Target, a C-type lysozyme inhibitor domain-containing protein from Alphaproteobacteria: MRTPEIRSLFQNALLLAAASYLLAGCDELTRFTQERYECGNNPNGLVEIDFREFKKGSEAAVTFTDETIKMPIIESSDERFTLASQGLIVRVDRGSGTIRLTRGTSYRNVKCKKSKFRM

Starting nanobody, numbered sequentially like the target: QVQLQESGGGLVQAGGSLRLSCAASGITLSSAQPAWYRQTPGKQRERIAIIGSSGNAMYVDSVKGRFTISRDDAKNTMYLQMNSLIPEDTAVYYCNLRQLSGRRIEDFWGRGTQVTVSS

A model of the two together, with the target as the first chain:
Amino acid sequence: MRTPEIRSLFQNALLLAAASYLLAGCDELTRFTQERYECGNNPNGLVEIDFREFKKGSEAAVTFTDETIKMPIIESSDERFTLASQGLIVRVDRGSGTIRLTRGTSYRNVKCKKSKFRM
Amino acid sequence: QVQLQESGGGLVQAGGSLRLSCAASGITLSSAQPAWYRQTPGKQRERIAIIGSSGNAMYVDSVKGRFTISRDDAKNTMYLQMNSLIPEDTAVYYCNLRQLSGRRIEDFWGRGTQVTVSS
Repeated sequence: MRTPEIRSLFQNALLLAAASYLLAGCDELTRFTQERYECGNNPNGLVEIDFREFKKGSEAAVTFTDETIKMPIIESSDERFTLASQGLIVRVDRGSGTIRLTRGTSYRNVKCKKSKFRM
Repeated sequence: QVQLQESGGGLVQAGGSLRLSCAASGITLSSAQPAWYRQTPGKQRERIAIIGSSGNAMYVDSVKGRFTISRDDAKNTMYLQMNSLIPEDTAVYYCNLRQLSGRRIEDFWGRGTQVTVSS
């Protein structure tokens, strides 16, 4: 016969883990940081860039007049985000709100307004 | 539930005008980003007009100068004024609202309204 002490220890650990998981999930649902860079009229048709996650490897939404592209973050620091996909490089200066769009050897800078959100 | 209802489509002669309306319920228009799309049979749905988060209207080249996107927050309704219509404008027109904040990018769509421009 298995001892009750061993079974009780496993049951207690499982219940504690479940409670911790639920608390962590609640914190994650109620605390969320978002940055959005909203652009004025410009020749490249860039409307805005919306960051809902800041980790390297996460995706940001890059909205042009005619489409929205989800682009992976390849560089993330306090000063800069860099996105790259399909031959387009998007470099976001987090201090100034200046966004550089680079395709091949050509680039354009777009001045955009930064907004921060905490959820 | 979020619901979007387009109206104002129909048959019009080339050179004519139409005004599309999109009434929203279950979402406050001021908390969302309005856009208009259109789709012809056998083609992908394309965005043709958008109001950026800063309030600036932007258009694809094919409709610029002829179409005007607007909104009336008091009526919770967005509009597309279409002037100088040409047969190439024949399509199903969809309104779209994108939630401006939150963990995920959420889009809400109307059911579409047919616009037919006769030569």

All structures and binding outcomes here are computed predictions, not measurements.

## Mutant 1: R103A

In the binder's CDR3, R103 rests against the target's F32. With alanine there, the modelled interaction gets stronger, and this mutant becomes the incumbent. A103 packs against target residues E59, A60 and K70, and its backbone hydrogen-bonds to K70. The loop trades other contacts too: binder S101 gains a hydrogen bond to target R52, while binder Q99 loses one. The small side chain probably lets CDR3 settle closer to these strands.

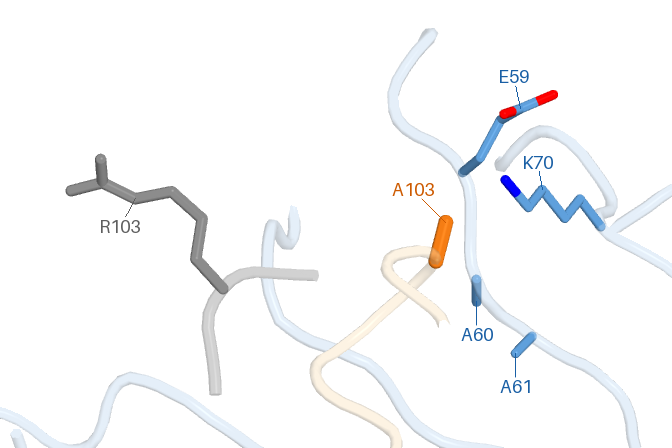
R103A near target E59, A60, A61 and K70 (blue), with the old binder laid onto the new pose, the old side chain gray and the new one orange. Only one of the repeated predictions is pictured each time, with dashes for its possible hydrogen bonds; a bond that most other predictions lack is treated as absent in the text.

## Mutant 2: A57K/L100Y

A57 in CDR2 only grazes the target's N41, while L100 in CDR3 lies against its D50 and A61. The modelled interface deteriorates sharply, leaving no reliable pose. Tyrosine may be too bulky for the leucine's place, though the lysine could also be responsible.

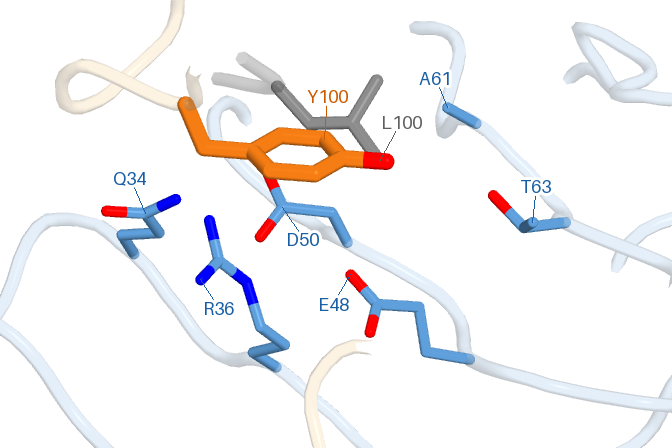
L100Y laid onto the incumbent's pose, near target Q34, R36, D50 and A61.

## Mutant 3: N56R/G102S

N56 in CDR2 hydrogen-bonds to the backbone of target C39. G102 in CDR3 uses its own backbone to bond with target D50 and the backbone of A61. The modelled interaction gets much weaker, and no pose is convincing. Backbone bonds require a close approach, which even serine might obstruct, but the long arginine is a suspect too.

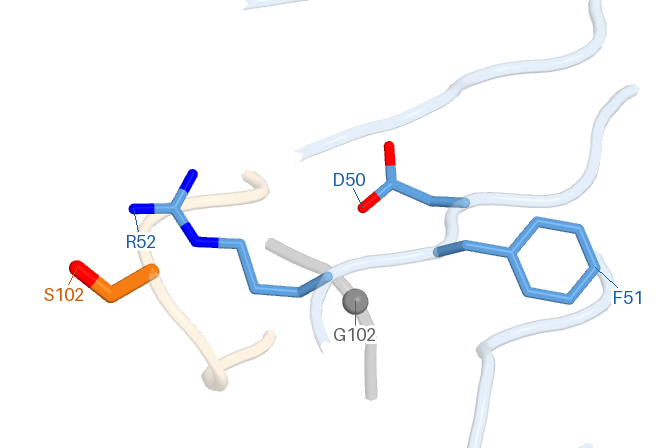
G102S laid onto the incumbent's pose, beside target D50, F51 and R52.

## Mutant 4: N56W/G102N

The same two binder residues, which bond to target C39, D50 and A61, now become tryptophan and asparagine. The modelled interface deteriorates severely, with no dependable placement. Tryptophan may be unable to reproduce the bond to C39, and asparagine adds bulk where glycine has no side chain.

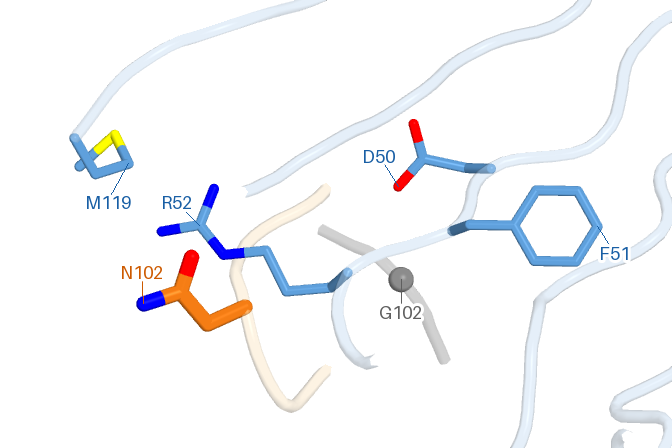
G102N laid onto the incumbent's pose, with target D50, F51, R52 and M119.

## Mutant 5: M58S/Y59L

In CDR2, M58 spreads over target G40, N41, L46, V47 and T65, whereas Y59 just brushes T65. The modelled interface improves, and both replacements enter the incumbent. S58 packs against T65 and hydrogen-bonds to it, while L59 remains peripheral. The new bond may compensate for the lost packing, but the gain could equally come from the leucine.

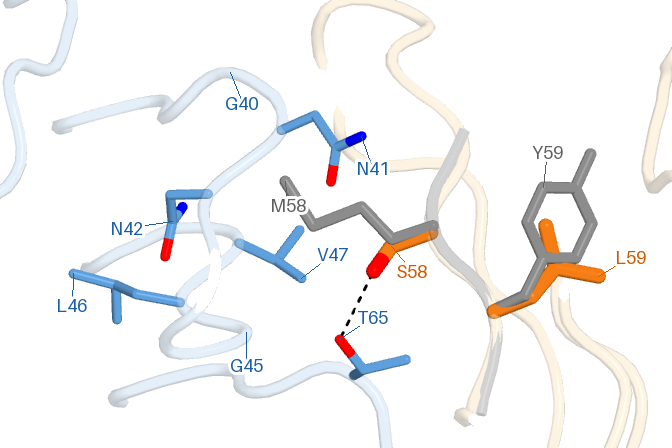
M58S/Y59L near target G40, N41, L46, V47 and T65.

## Mutant 6: N56L/L100N

Binder N56 bonds to target C39 and sits against G40, and binder L100 contacts target A61. Here the modelled interaction gets weaker, so the incumbent stays. L56 packs on target E38 and G40 but cannot make the side-chain bond. N100 gains hydrogen bonds to target D50 and R52, yet binder G102 loses its bond to D50, and binder A103 leaves target E59 and A60. New polar contacts apparently need not repay a disturbed loop.

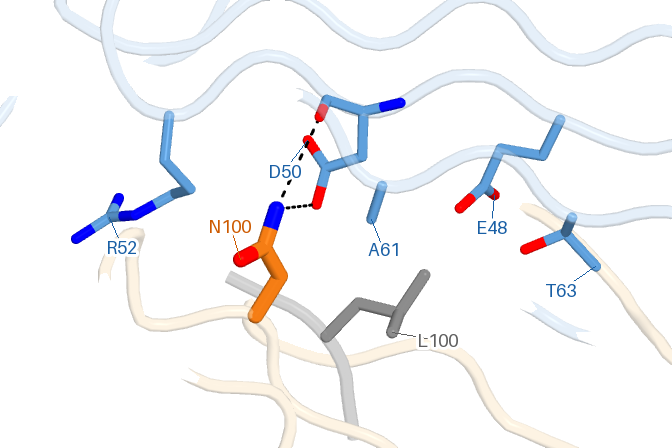
L100N among target E48, D50, R52, A61 and T63.

## Mutant 7: S54R/N56S

Both positions lie in CDR2, with S54 against target E38 and N56 at target C39 and G40. A large deterioration of the modelled interface follows, and the pose becomes uncertain. Although arginine complements E38 in charge, it may not fit, and serine may be too short to reach C39.

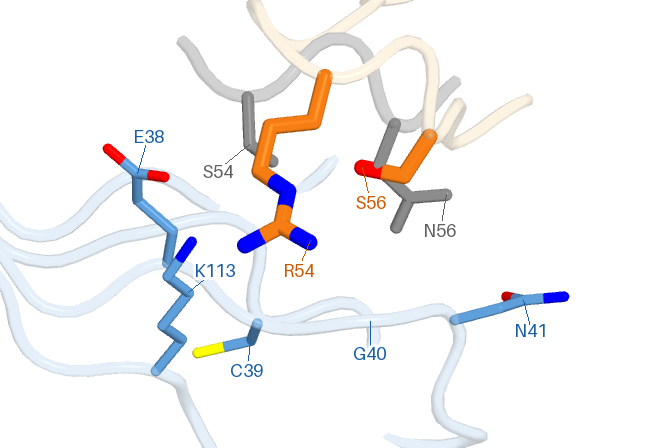
S54R/N56S laid onto the incumbent's pose, near target E38, C39, G40 and N41.

## Mutant 8: S53R

S53 in CDR2 hydrogen-bonds to the target's E48 through both backbone and side chain. This single replacement makes the modelled interaction far weaker, with no credible pose. Serine's compact pair of bonds probably depends on a spacing that arginine cannot keep, and the nearby target R36 could repel the added charge.

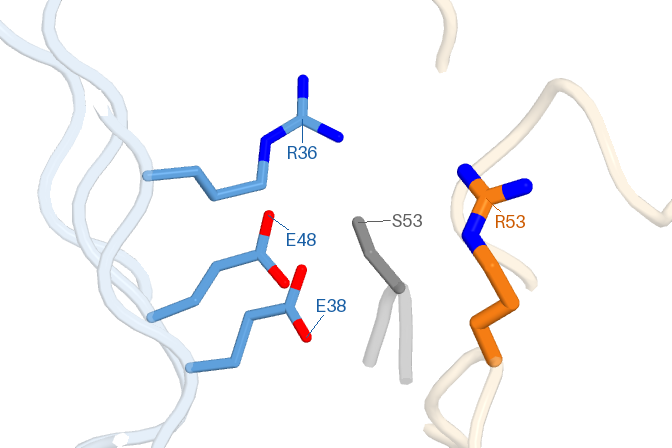
S53R laid onto the incumbent's pose, with target R36, E38 and E48.

## Mutant 9: S54N/L100N

Binder S54 and L100 pack on target E38 and A61, respectively. With asparagine at both, the modelled interface deteriorates greatly and no trustworthy pose emerges. L100N now appears in two losing mutants, hinting that this position prefers a nonpolar side chain, although it is never tested alone.

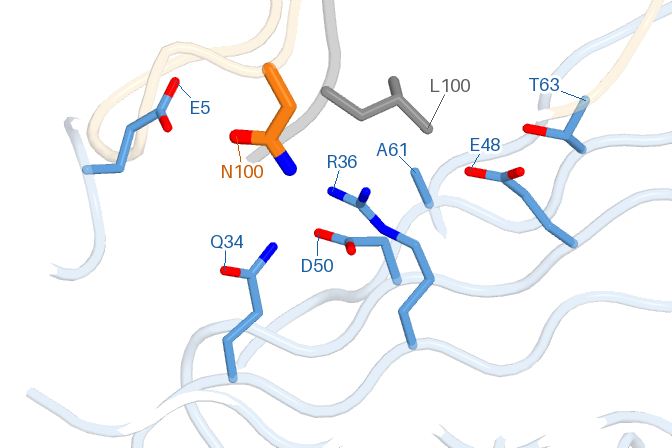
L100N laid onto the incumbent's pose, near target Q34, R36, D50 and A61.

## Mutant 10: A103W

A103 in CDR3 nestles against target E59, A60 and K70, with a backbone bond to K70. The modelled interaction becomes much weaker, and the binder finds no clear placement. Since alanine outperforms both arginine and tryptophan in single replacements, limited space is the likely explanation.

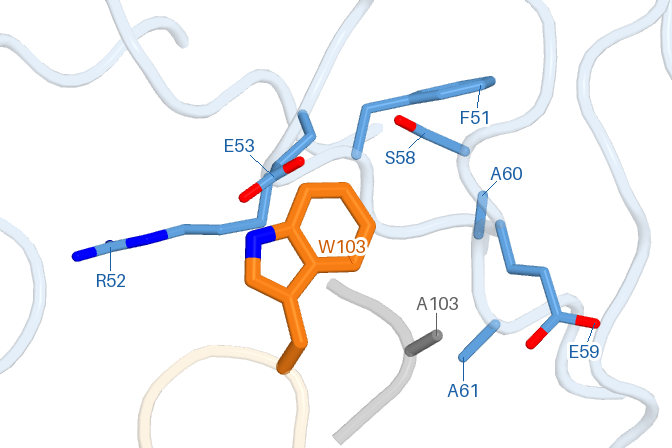
A103W laid onto the incumbent's pose, near target R52, E59, A60 and A61.

## Mutant 11: Q33N/L100V

Q33 in CDR1 hydrogen-bonds to target E48, and L100 in CDR3 touches target A61. The pair strengthens the modelled interaction and is carried forward. N33 scarcely reaches E48, V100 packs on target D50, and binder A103 loses its packing on target A60 and K70. The compact valine may seat the loop better, but these contacts do not readily explain the gain.

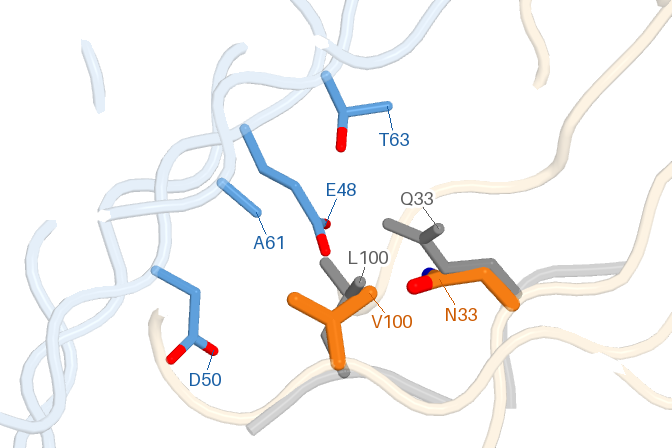
Q33N/L100V near target E48, D50, A61 and T63.

## Mutant 12: S31G/N56T

S31 in CDR1 has no consistent target contact, and N56 in CDR2 now only skims target C39 and G40. The modelled interface deteriorates badly, without a reliable pose. Such light contacts explain little; glycine might loosen CDR1, or the branched threonine might distort CDR2.

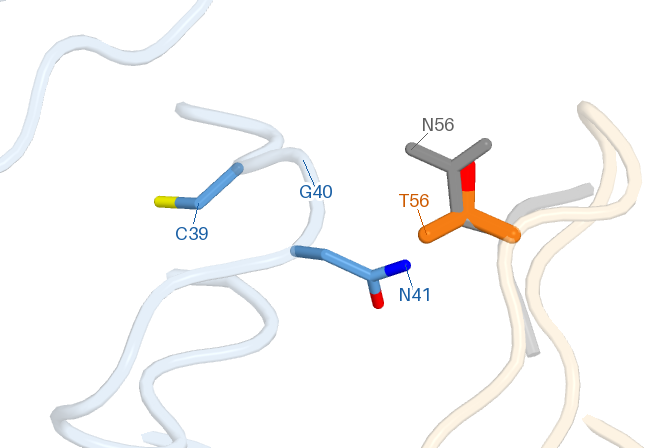
N56T laid onto the incumbent's pose, beside target C39, G40 and N41.

## Mutant 13: R98K/V100I

Within CDR3, R98 hydrogen-bonds to target T68 and V100 lies against target D50. These conservative replacements leave the modelled interaction far weaker and the pose unresolved. Lysine keeps the charge but lacks arginine's reach and bonding geometry. Isoleucine's shape might also fit poorly, though size alone is an unlikely cause, since leucine is tolerated here.

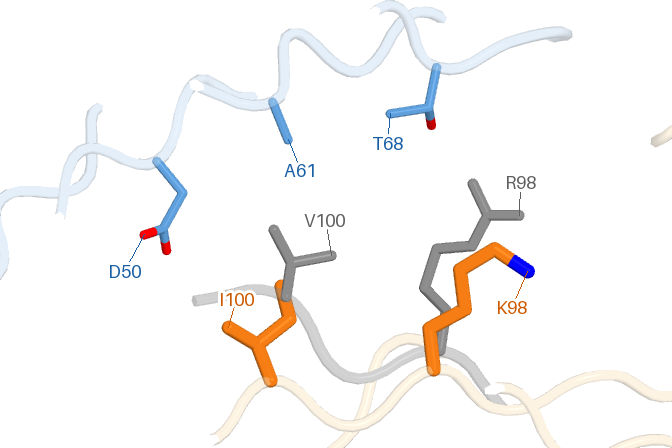
R98K/V100I laid onto the incumbent's pose, with target D50, A61 and T68.

## Mutant 14: S54D/S101R

S54 in CDR2 contacts target E38, and S101 in CDR3 hydrogen-bonds to target R52. The result is a much weaker modelled interaction with no settled pose. Each replacement puts a charge next to a like charge on the target, so repulsion is plausible at either site.

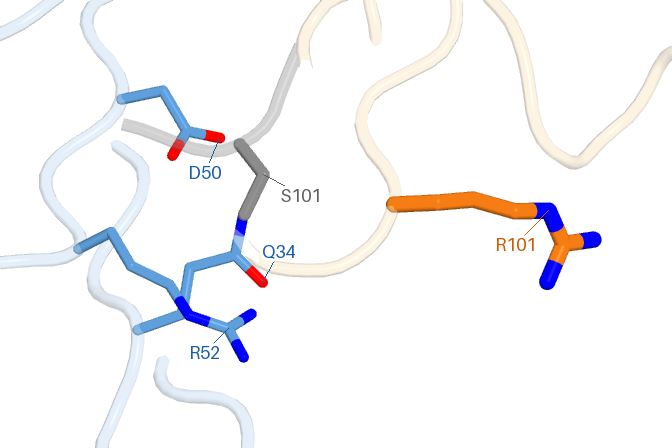
S101R laid onto the incumbent's pose, near target Q34, D50 and R52.

## Mutant 15: N33K/G102E

Binder N33 lies at the fringe of target E48, while binder G102 makes its backbone bonds to target D50 and A61. The modelled interface deteriorates steeply, and no pose can be trusted. Glutamate may both crowd and repel D50, although the lysine's part is unknown.

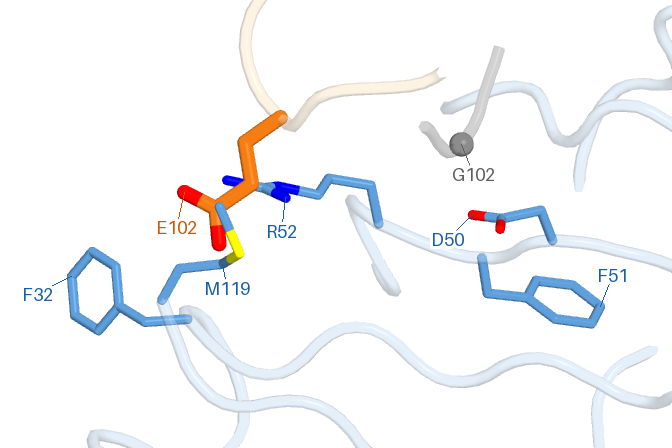
G102E laid onto the incumbent's pose, near target F32, D50, F51 and R52.

## Mutant 16: S54G/S58M

In CDR2, S54 packs on target E38, and S58 both contacts and hydrogen-bonds to target T65. The modelled interface improves, making this mutant the incumbent. G54 hardly meets E38, the restored M58 covers target L46, V47 and T65, and binder V100 gains a backbone bond to target Q34. Methionine suits that largely nonpolar patch, and glycine may ease the loop's fit. Both serine and methionine at 58 occur in improving pairs, so neither is shown to be superior.

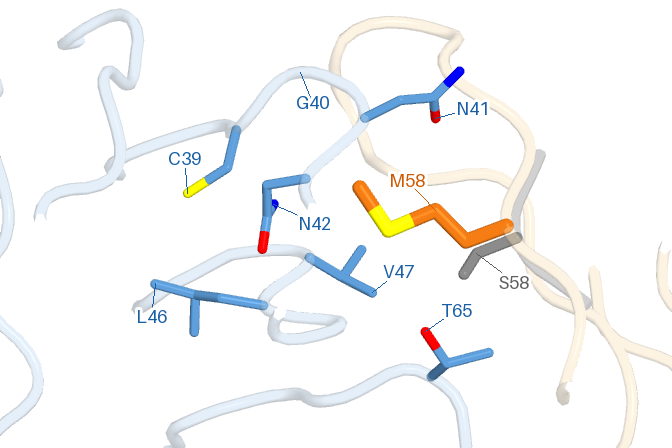
S58M near target G40, N41, L46, V47 and T65.

## Mutant 17: R98T/E106D

In CDR3, R98 bonds to target T68, whereas E106 makes no lasting target contact. The modelled interaction gets far weaker. Neither new residue holds a steady contact, and the pose shifts: binder S53, V60 and V100 lose contacts with target E38, D66 and Q34, respectively. Threonine is probably too short to replace arginine as an anchor, though E106D may contribute.

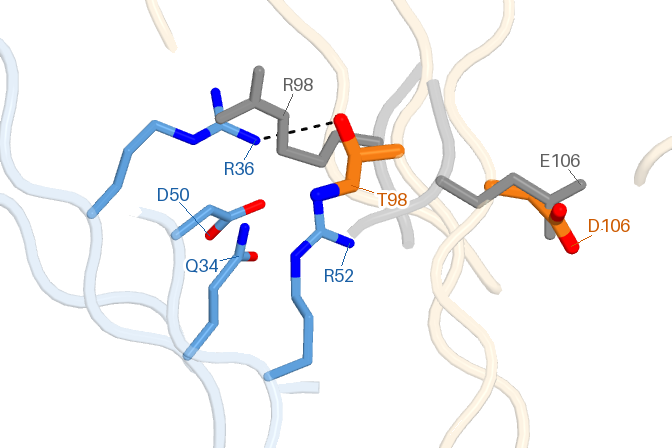
R98T/E106D with the old binder laid onto the new pose, near target Q34, R36, D50 and R52.

## What the predictions favor

The best design is mutant 16, which differs from the start by Q33N/S54G/Y59L/L100V/R103A. Its modelled interaction is far stronger than the starting one, and its interface is confidently predicted.

Final sequence: QVQLQESGGGLVQAGGSLRLSCAASGITLSSANPAWYRQTPGKQRERIAIIGSGGNAMLVDSVKGRFTISRDDAKNTMYLQMNSLIPEDTAVYYCNLRQVSGARIEDFWGRGTQVTVSS

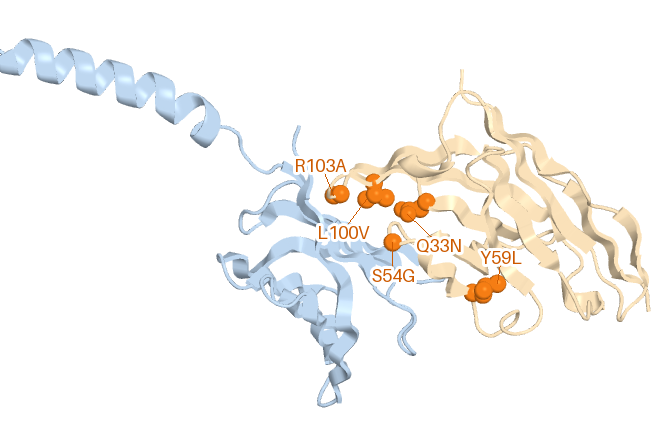
The whole final complex, with the target pale blue, the binder pale orange and side chains that differ from the start as orange spheres.

The predictions favor a compact CDR3 that brings its backbone against the target's strands. Binder V100 bonds through its backbone to target Q34 and R36, G102 to D50 and A61, and A103 to K70, while the small, polar S101 engages target R52. This stretch appears to want a modest nonpolar side chain at 100, glycine at 102 and a small residue at 103.

In CDR2, the favored arrangement has serine at 53 bonding to target E48, glycine or serine at 54, and asparagine at 56 bonding to the backbone of target C39. Position 58 accepts serine or methionine beside target T65. Binder R98 holds target T68. Framework R47 also bonds to T68 and to the backbone of target F64, T65 and E67, and framework V60 packs on target D66, though neither framework position is varied.

The clearest things to avoid are arginine at 53 and bulk at 103, both tested in isolation. Every mutant that replaces N56, R98 or G102, or sets like charges side by side, also fares worse in the predictions, but those lessons rest on paired replacements and are less certain.